# A minibinder against a LysM protein, swap by swap

A tryptophan, with its broad indole ring, sits in a loop at one edge of the binding site. Beside it run strands rich in aliphatic side chains, bordered by an asparagine and a glutamate. This surface belongs to the target, a LysM peptidoglycan-binding domain-containing protein from Mycolicibacterium.

The target sequence, which may be one domain of the protein: AGGVVGSDAVIPGWLAVVQVHTGESLQQVAQRVAPDAPVGDVVDRIRELNELDSVTLAAGQTLIAPVA

The starting minibinder, 79 residues long: MEKFKSEKERRKELMKRLRLAYLSFLDLFKDGKMNGDEFDKILKRLFRVLKKILKKNGIPDEEYDNFIYKAFSWAEKQQ

The predicted pose of the binder on its target:
């Protein structure tokens, strides 16, 4: 699974509820909300926080995400 | 020598984190960016996530609801 580095100190401790923009992938959301953290780790954290079973996102979908 | 944050300071920081998380949630709702079904689902998920954060930071189980509702009450006043 994607939990290899889920407790890494690099991932921000702040949380926000954010909306997926049209055409935005989970990787792009991760880069937008936590640009200074490794994108793979942020993606895994977002998947964990939202209990996502895949990386498929709908435009307008709401996610809980770590934010800088 | 720098010291670890006091328990009071840690709790204050946690309260700020919870407040900001809930404010962001309310902003999306107020902007019309989530329907009523999504509101309920995301709120329930947010509640679970916030409890996990409090647990990781040493807050006793019996205090979680009060801690979270204080943050939510504050955030609702800001709207």
């Amino acid at each position: 699974a994607g939990g290899v580095v889920g407790s890494d100190a690099v991932i921000p401790g702040w949380l926000a509820v954010v909306q997926v923009h049209t055409g935005e992938s989970l990787q792009q959301v991760a880069q937008r909300v936590a640009p200074d953290a490794p994108v793979g780790d942020v993606v895994d954290r977002i998947r964990e926080l939202n209990e996502l079973d895949s990386v498929t996102l709908a435009a307008g979908q709401t996610l809980i995400a770590p934010v800088a | 020598m720098e010291k670890f944050k006091s328990e009071k300071e840690r709790r204050k920081e946690l309260m700020k984190r919870l407040r900001l998380a809930y404010l962001s949630f309310l902003d999306l709702f107020k902007d019309g960016k989530m329907n009523g079904d999504e509101f309920d689902k995301i709120l329930k998920r947010l509640f679970r996530v916030l409890k996990k954060i409090l647990k990781k930071n040493g807050i006793p189980d019996e205090e979680y609801d009060n801690f979270i509702y204080k943050a939510f009450s504050w955030a609702e006043k800001q709207q």

All structures and outcomes here come from computation, and no affinity has been measured.

In the starting model, the binder's first helix follows the target from G13 and W14 along the strand to V18. Its second helix meets target L15, L49, N50, E51, T62 and I64. Each step makes one or two swaps in the parent sequence, meaning the best design so far, and is judged against it.

## Step 1: F25L and L46R

After F25L and L46R, the predicted affinity for the target is far lower. In the parent, binder F25 rests on target V17 and binder L46 on target I64. The variant has no reliably modelled pose, so its contacts cannot be read. Placing a charged arginine against a nonpolar patch is plausibly costly, although this pair alone cannot assign the blame. The parent stands.

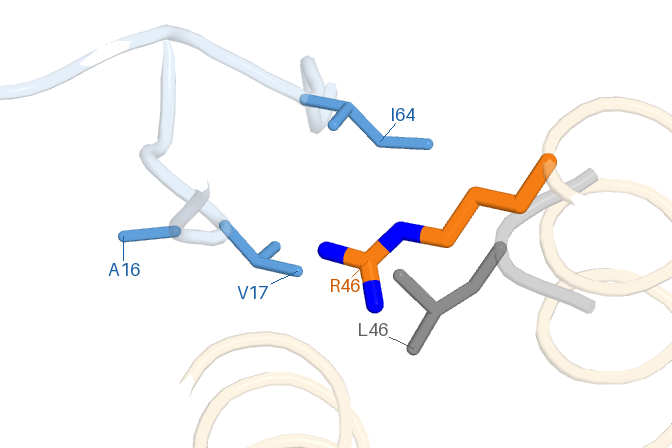
Binder swap L46R, with the old side chain in gray, the new one in orange, and target A16, V17 and I64 in blue. The close-ups each come from a single predicted structure, whose polar contacts are dashed; the description keeps to bonds found in a majority of the models.

## Step 2: F25L

When F25L alone is introduced into the parent sequence, predicted binding improves. Leucine lies against target V17 as phenylalanine did, while target Q19 exchanges its contact with binder K33 for one with L28. The smaller side chain may let the helix settle better along the strand. The result also points to L46R as the likely liability in step 1. F25L is carried forward.

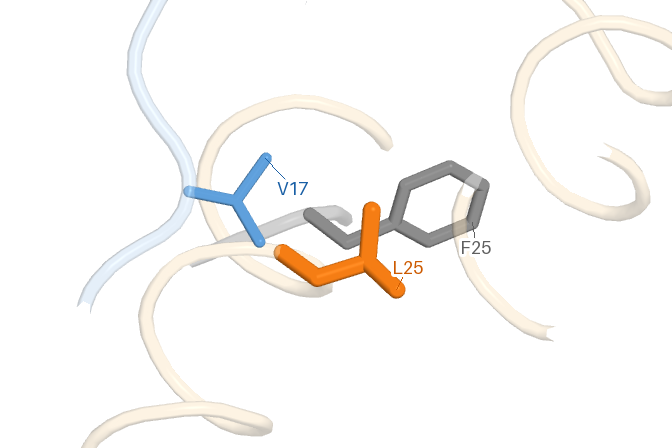
Binder swap F25L beside target V17.

## Step 3: I42F

In models of the complex, the I42F variant binds less favorably than the parent. Binder I42, in the second helix, touches target V17, T62 and I64. Phenylalanine keeps these and reaches L63; elsewhere, binder S24 meets target V17 and binder K52 forms a salt bridge with target E51. The added contacts do not explain the loss, though the ring may be too bulky here. Isoleucine stays.

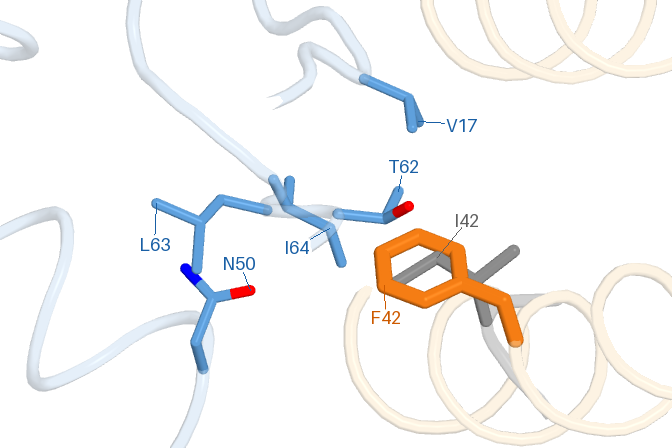
Binder swap I42F with target V17, N50, T62, L63 and I64.

## Step 4: E13K

E13K seems, by prediction, to help binding. Binder E13, in the first helix, only grazes target W14, whereas lysine lies against it. Lysine's methylene chain and positive charge are both generally better company for an indole face than a carboxylate is, and either could contribute. E13K joins F25L in the parent.

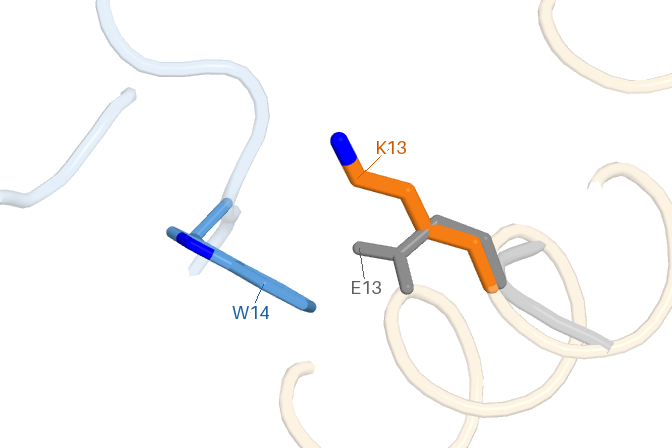
Binder swap E13K beside target W14, with the old binder laid onto the new pose.

## Step 5: L25I

After L25I, the computed affinity is lower. Both isomers touch target V17, but binder I53 loses its contact with target L15. Isoleucine branches next to the backbone and suits a helix less well than leucine, so it may subtly alter how the two helices sit. The parent keeps L25.

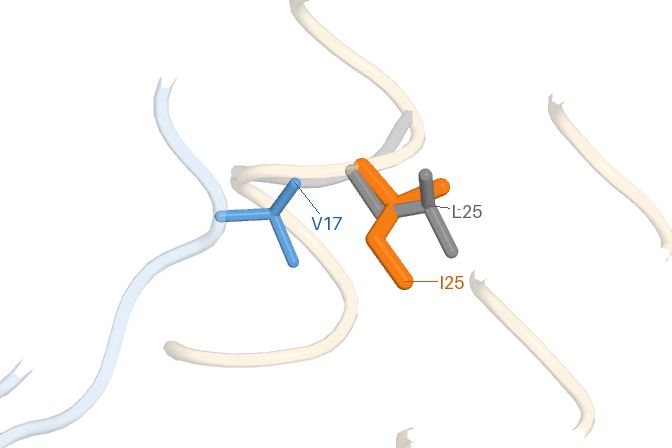
Binder swap L25I beside target V17.

## Step 6: L25V and V49E

When L25V and V49E enter the parent together, modelled binding weakens. Binder V25 still meets target V17, while E49, in the second helix, keeps target L49 but gives up I64. The pose shifts: binder K16 leaves target W14, and binder R17 loses its hold on target G13, including a backbone hydrogen bond. Binder K33, M34 and L46 gain contacts with target Q19, T62 and L15, respectively.

A carboxylate among aliphatic residues could be responsible, as could another β-branched residue at position 25. Neither swap is kept.

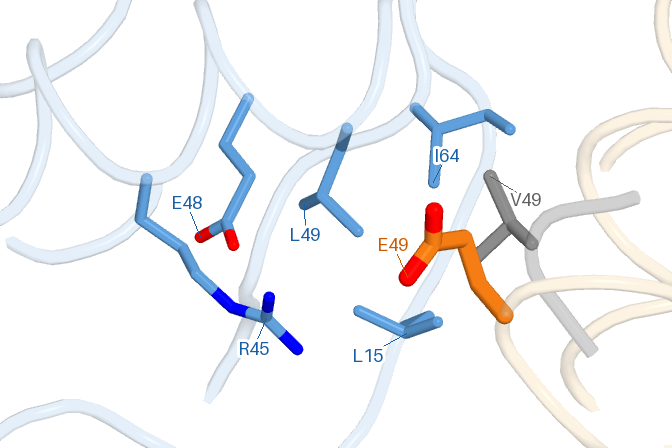
Binder swap V49E with the target's L15, R45, E48, L49 and I64.

## Step 7: K16I

In the modelled complex, the K16I variant binds about as favorably as the parent. Lysine and isoleucine at this first-helix position both lean on target W14, which suggests that the contact does not depend on a positive charge. The parent is unchanged.

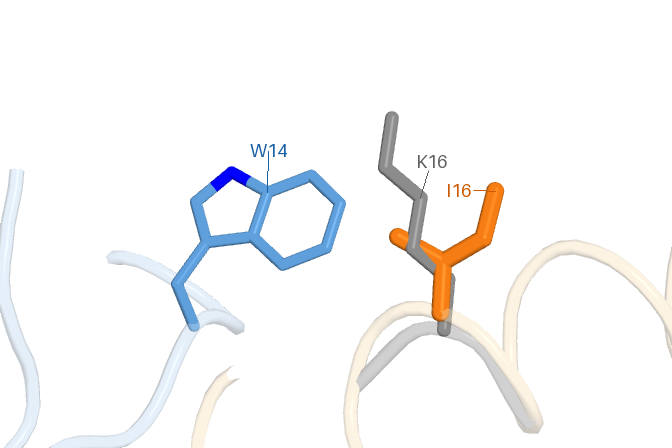
Binder swap K16I beside target W14.

## Step 8: K16A and I42F

Together, K16A and I42F appear to hurt predicted binding. Alanine still touches target W14, and phenylalanine adds target L63 and I64 to the V17 and T62 that isoleucine contacts in the current parent. Binder R45, however, loses its salt bridge with target E51. Since I42F is unfavorable alone, it is the likelier cause, but K16A is not tested separately. Both are dropped.

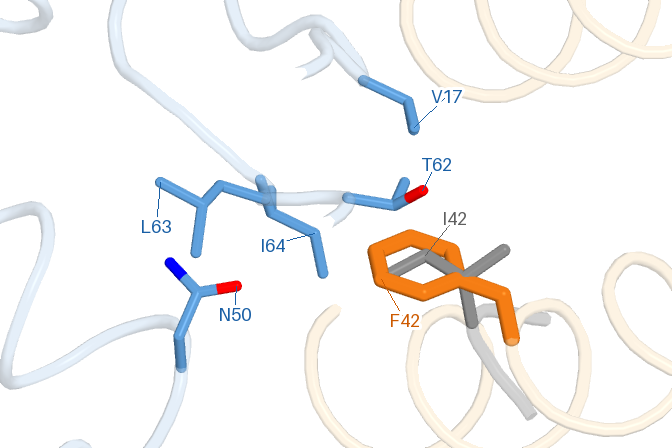
Binder swap I42F among target V17, N50, T62, L63 and I64.

## Step 9: K13L

After K13L, the expected affinity is about the same. Leucine lies against target W14 much as lysine does. This refines the reading of step 4: because an uncharged side chain serves equally well, that gain probably reflects nonpolar contact or removal of the glutamate more than attraction between a cation and the ring. K13 remains.

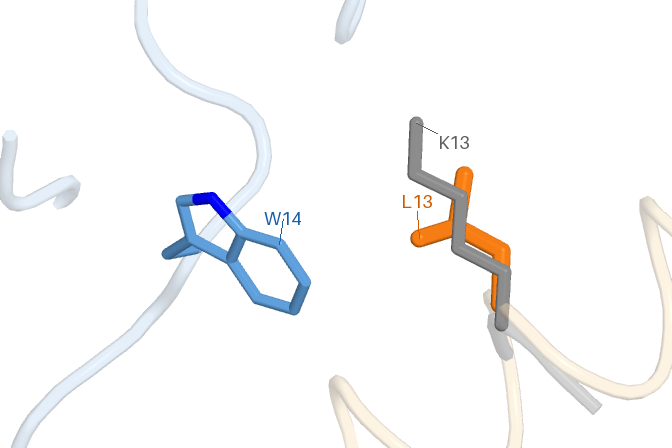
Binder swap K13L beside target W14.

## Step 10: K56D

When K56D is introduced, predicted binding is essentially unchanged. Binder K56, late in the second helix, touches target V4, while aspartate finds no lasting partner. Losing the contact and reversing the charge make little difference, so the position appears peripheral. The swap is not retained.

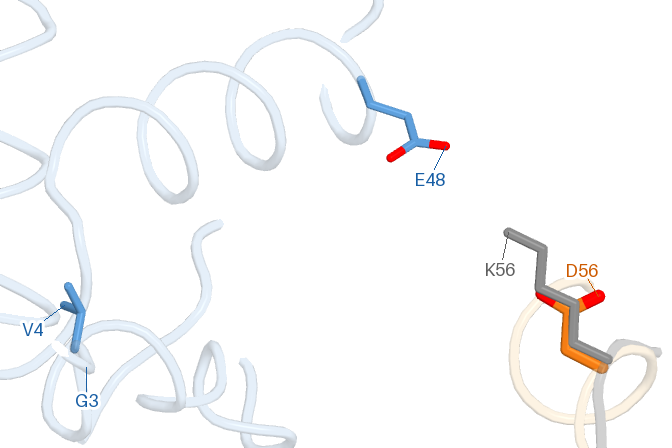
Binder swap K56D with target G3, V4 and E48.

## Step 11: L28Y

In the computed complex, the L28Y variant binds less favorably than the parent. Binder L28, in the first helix, rests on target V17 and Q19. Tyrosine also covers V18 and forms a hydrogen bond to the Q19 backbone, so the contacts alone do not account for the result. Accommodating the ring and stripping water from its hydroxyl may cost more than the bond returns. Leucine stays.

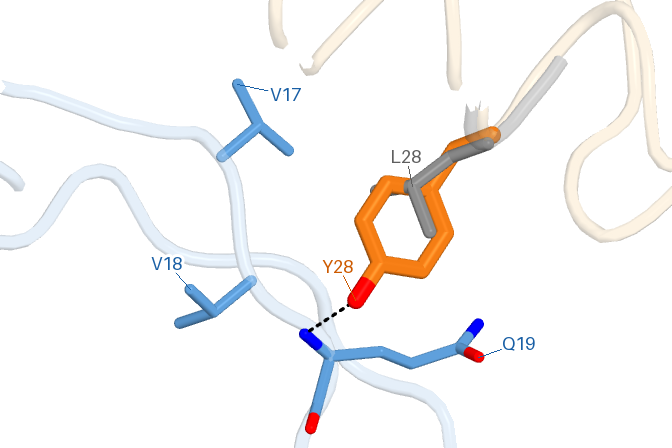
Binder swap L28Y along target V17, V18 and Q19.

## Step 12: L20F and A21T

The pair L20F and A21T seems to help modelled binding. Binder L20 touches only target W14, whereas phenylalanine spreads across W14, L15, A16 and V67. Next door in the first helix, threonine preserves alanine's contact with target L15 and adds a hydrogen bond to its backbone. Binder R45 also settles against target E51, while binder K16 draws away from W14.

Both swaps make chemical sense, as the ring covers more nonpolar surface and the hydroxyl can satisfy an exposed backbone group of the strand. Their contributions cannot be separated, and both pass into the parent.

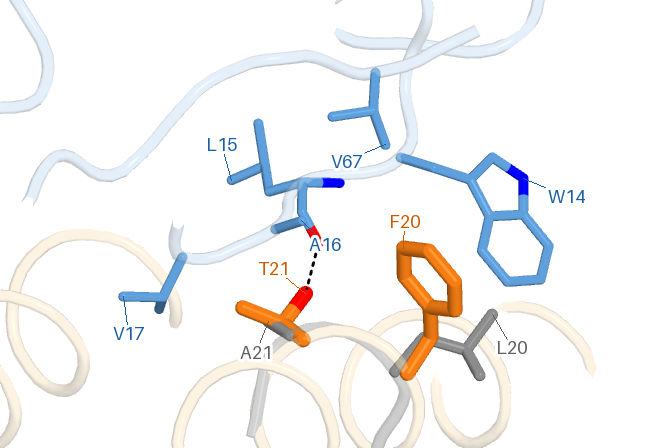
Binder swaps L20F and A21T with target W14, L15, A16, V17 and V67.

## Step 13: I42Q

After I42Q, the predicted affinity is lower. In this parent, binder I42 sits on target I64; glutamine instead touches T62 and hydrogen-bonds to it. Binder R17 loses its bond to the target G13 backbone, and binder L28 and R45 lose packing against target V18 and E51, respectively. The polar contact seems a poor exchange for aliphatic packing, and I42 is kept.

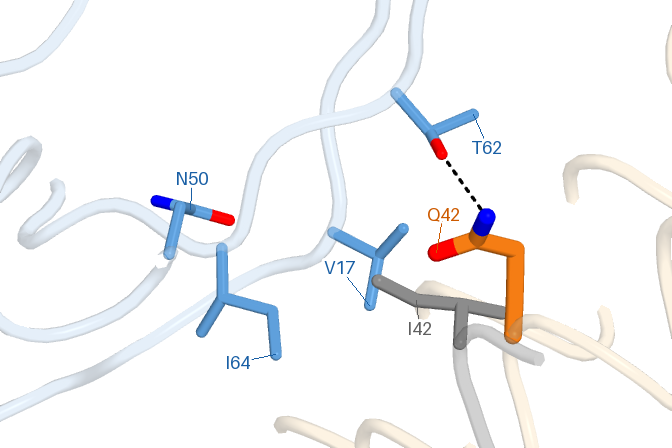
Binder swap I42Q with target V17, N50, T62 and I64.

## Step 14: M1L

With M1L in the parent sequence, computed binding is essentially unchanged. Neither methionine nor leucine at the binder's N terminus makes a persistent contact with the target, which fits the lack of effect. The parent stands.

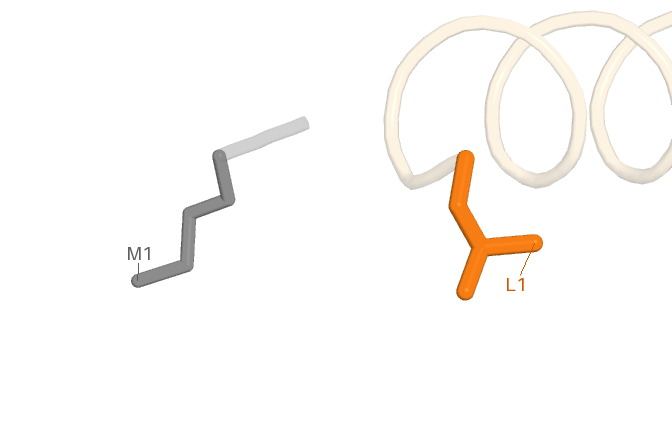
Binder swap M1L, with the old binder laid onto the new pose and no target residue near enough to be drawn.

## Step 15: L28I

In models of the complex, the L28I variant binds about as well as the parent. Both side chains span target V17, V18 and Q19, although binder R45 packs less closely against target E51 in the variant. The exchange of isomers that is unfavorable at position 25 is thus tolerated at 28, where aliphatic character and size may matter more than branching. L28 remains.

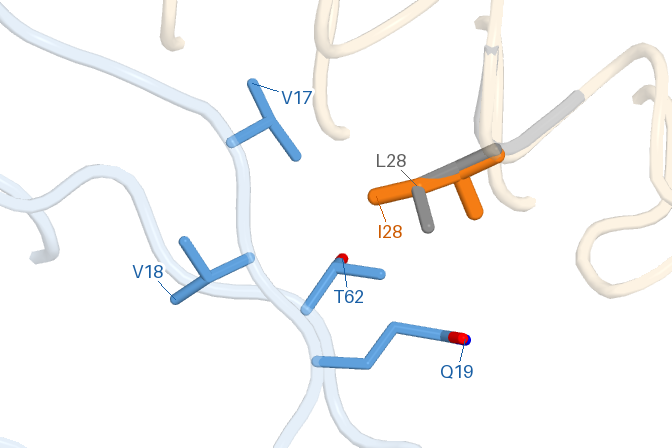
Binder swap L28I with target V17, V18, Q19 and T62.

## Step 16: R48Y

R48Y looks neutral for predicted binding. Binder R48, in the second helix, forms a salt bridge with target E51, which tyrosine scarcely reaches. Binder R45 also loses its packing and backbone hydrogen bond with target N50. These polar contacts may be worth little on balance because water competes for them at the rim. The swap is not adopted.

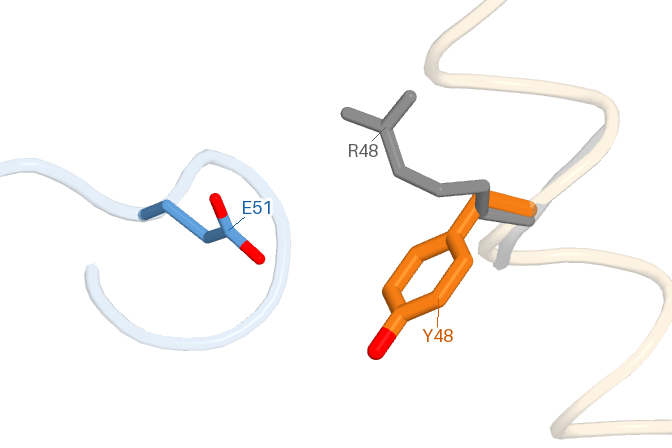
Binder swap R48Y beside target E51.

## Step 17: K16R

After K16R, the modelled affinity is about the same. Since step 12, binder K16 only brushes target W14, and arginine does no more. As with K16I, the identity of this side chain seems to matter little. The parent keeps lysine.

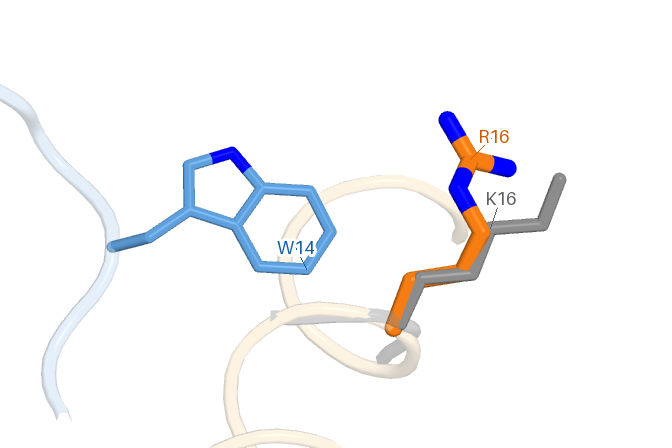
Binder swap K16R beside target W14.

## Step 18: F20Y and S24N

When F20Y and S24N are introduced, predicted binding is greatly weakened. Tyrosine retains target W14 but loses L15, A16 and V67. Asparagine keeps serine's contact with target A16 and its hydrogen bond to the V17 backbone, and now packs against V17 too. Farther along, binder L28 loses target V18 and Q19, and binder R45 loses packing against target E51.

The added hydroxyl may be unwelcome on the nonpolar patch, or the larger asparagine may prop the helix away from the strand. Neither swap is tested alone, and both are discarded.

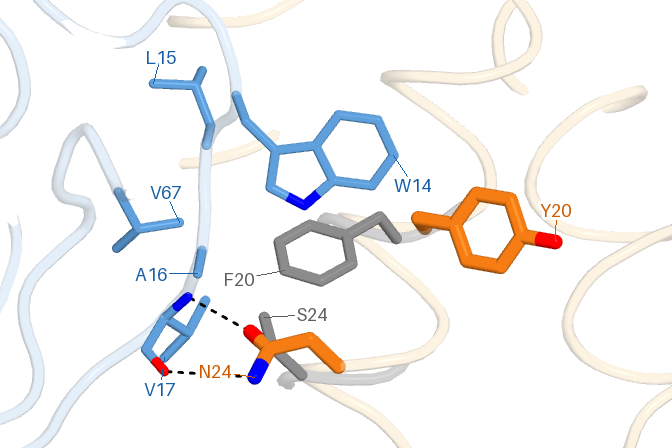
Binder swaps F20Y and S24N with target W14, L15, A16, V17 and V67.

## The resulting design

The best design is the one reached in step 12, carrying E13K, L20F, A21T and F25L. It is predicted to bind far better than the starting design, and its interface is modelled with confidence.

Its sequence: MEKFKSEKERRKKLMKRLRFTYLSLLDLFKDGKMNGDEFDKILKRLFRVLKKILKKNGIPDEEYDNFIYKAFSWAEKQQ

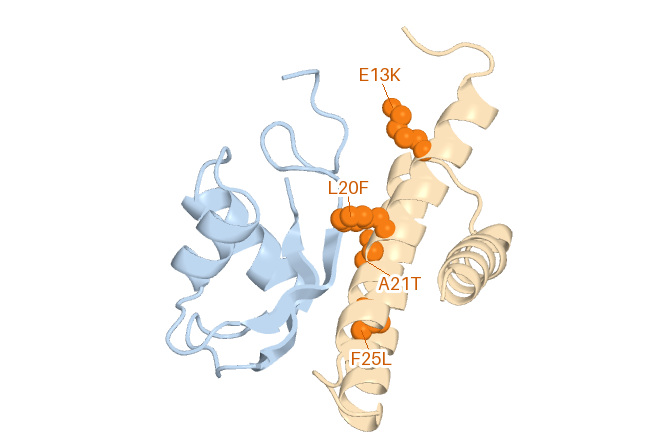
The whole final complex, with the target in pale blue, the binder in pale orange, and side chains that differ from the start as orange spheres.

## What this target wants from a binder

The predictions favor a helix laid along target G13 to Q19, combining nonpolar cover with hydrogen bonds to the backbone. Binder R17, T21 and S24 supply those bonds, to target G13, L15 and V17, and the backbone of binder K33 adds one to Q19. The favored arrangement has phenylalanine at binder position 20, reaching from target W14 to V67, and small hydroxyl side chains at 21 and 24, although the evidence for all three comes from paired swaps. Leucine is preferred at 25, and leucine or isoleucine serves at 28. At 13, lysine or leucine fares better than glutamate, even though this position is not among the final model's firm contacts.

On the second helix, the best model places aliphatic residues at 42, 46, 49 and 53, over target I64, L49 and L15. Binder R45 and R48 pair with target E51, but the R48 bridge appears dispensable. Binder positions 1, 16 and 56 tolerate the single swaps tried.

The predictions disfavor aromatic replacements at 28 and 42, glutamine at 42, and β-branching at 25. With the caution due to paired swaps, they also argue against charge at 46 or 49 and against combining tyrosine at 20 with asparagine at 24. On this surface, an extra contact or hydrogen bond is expected to help only when the side chain that brings it also fits.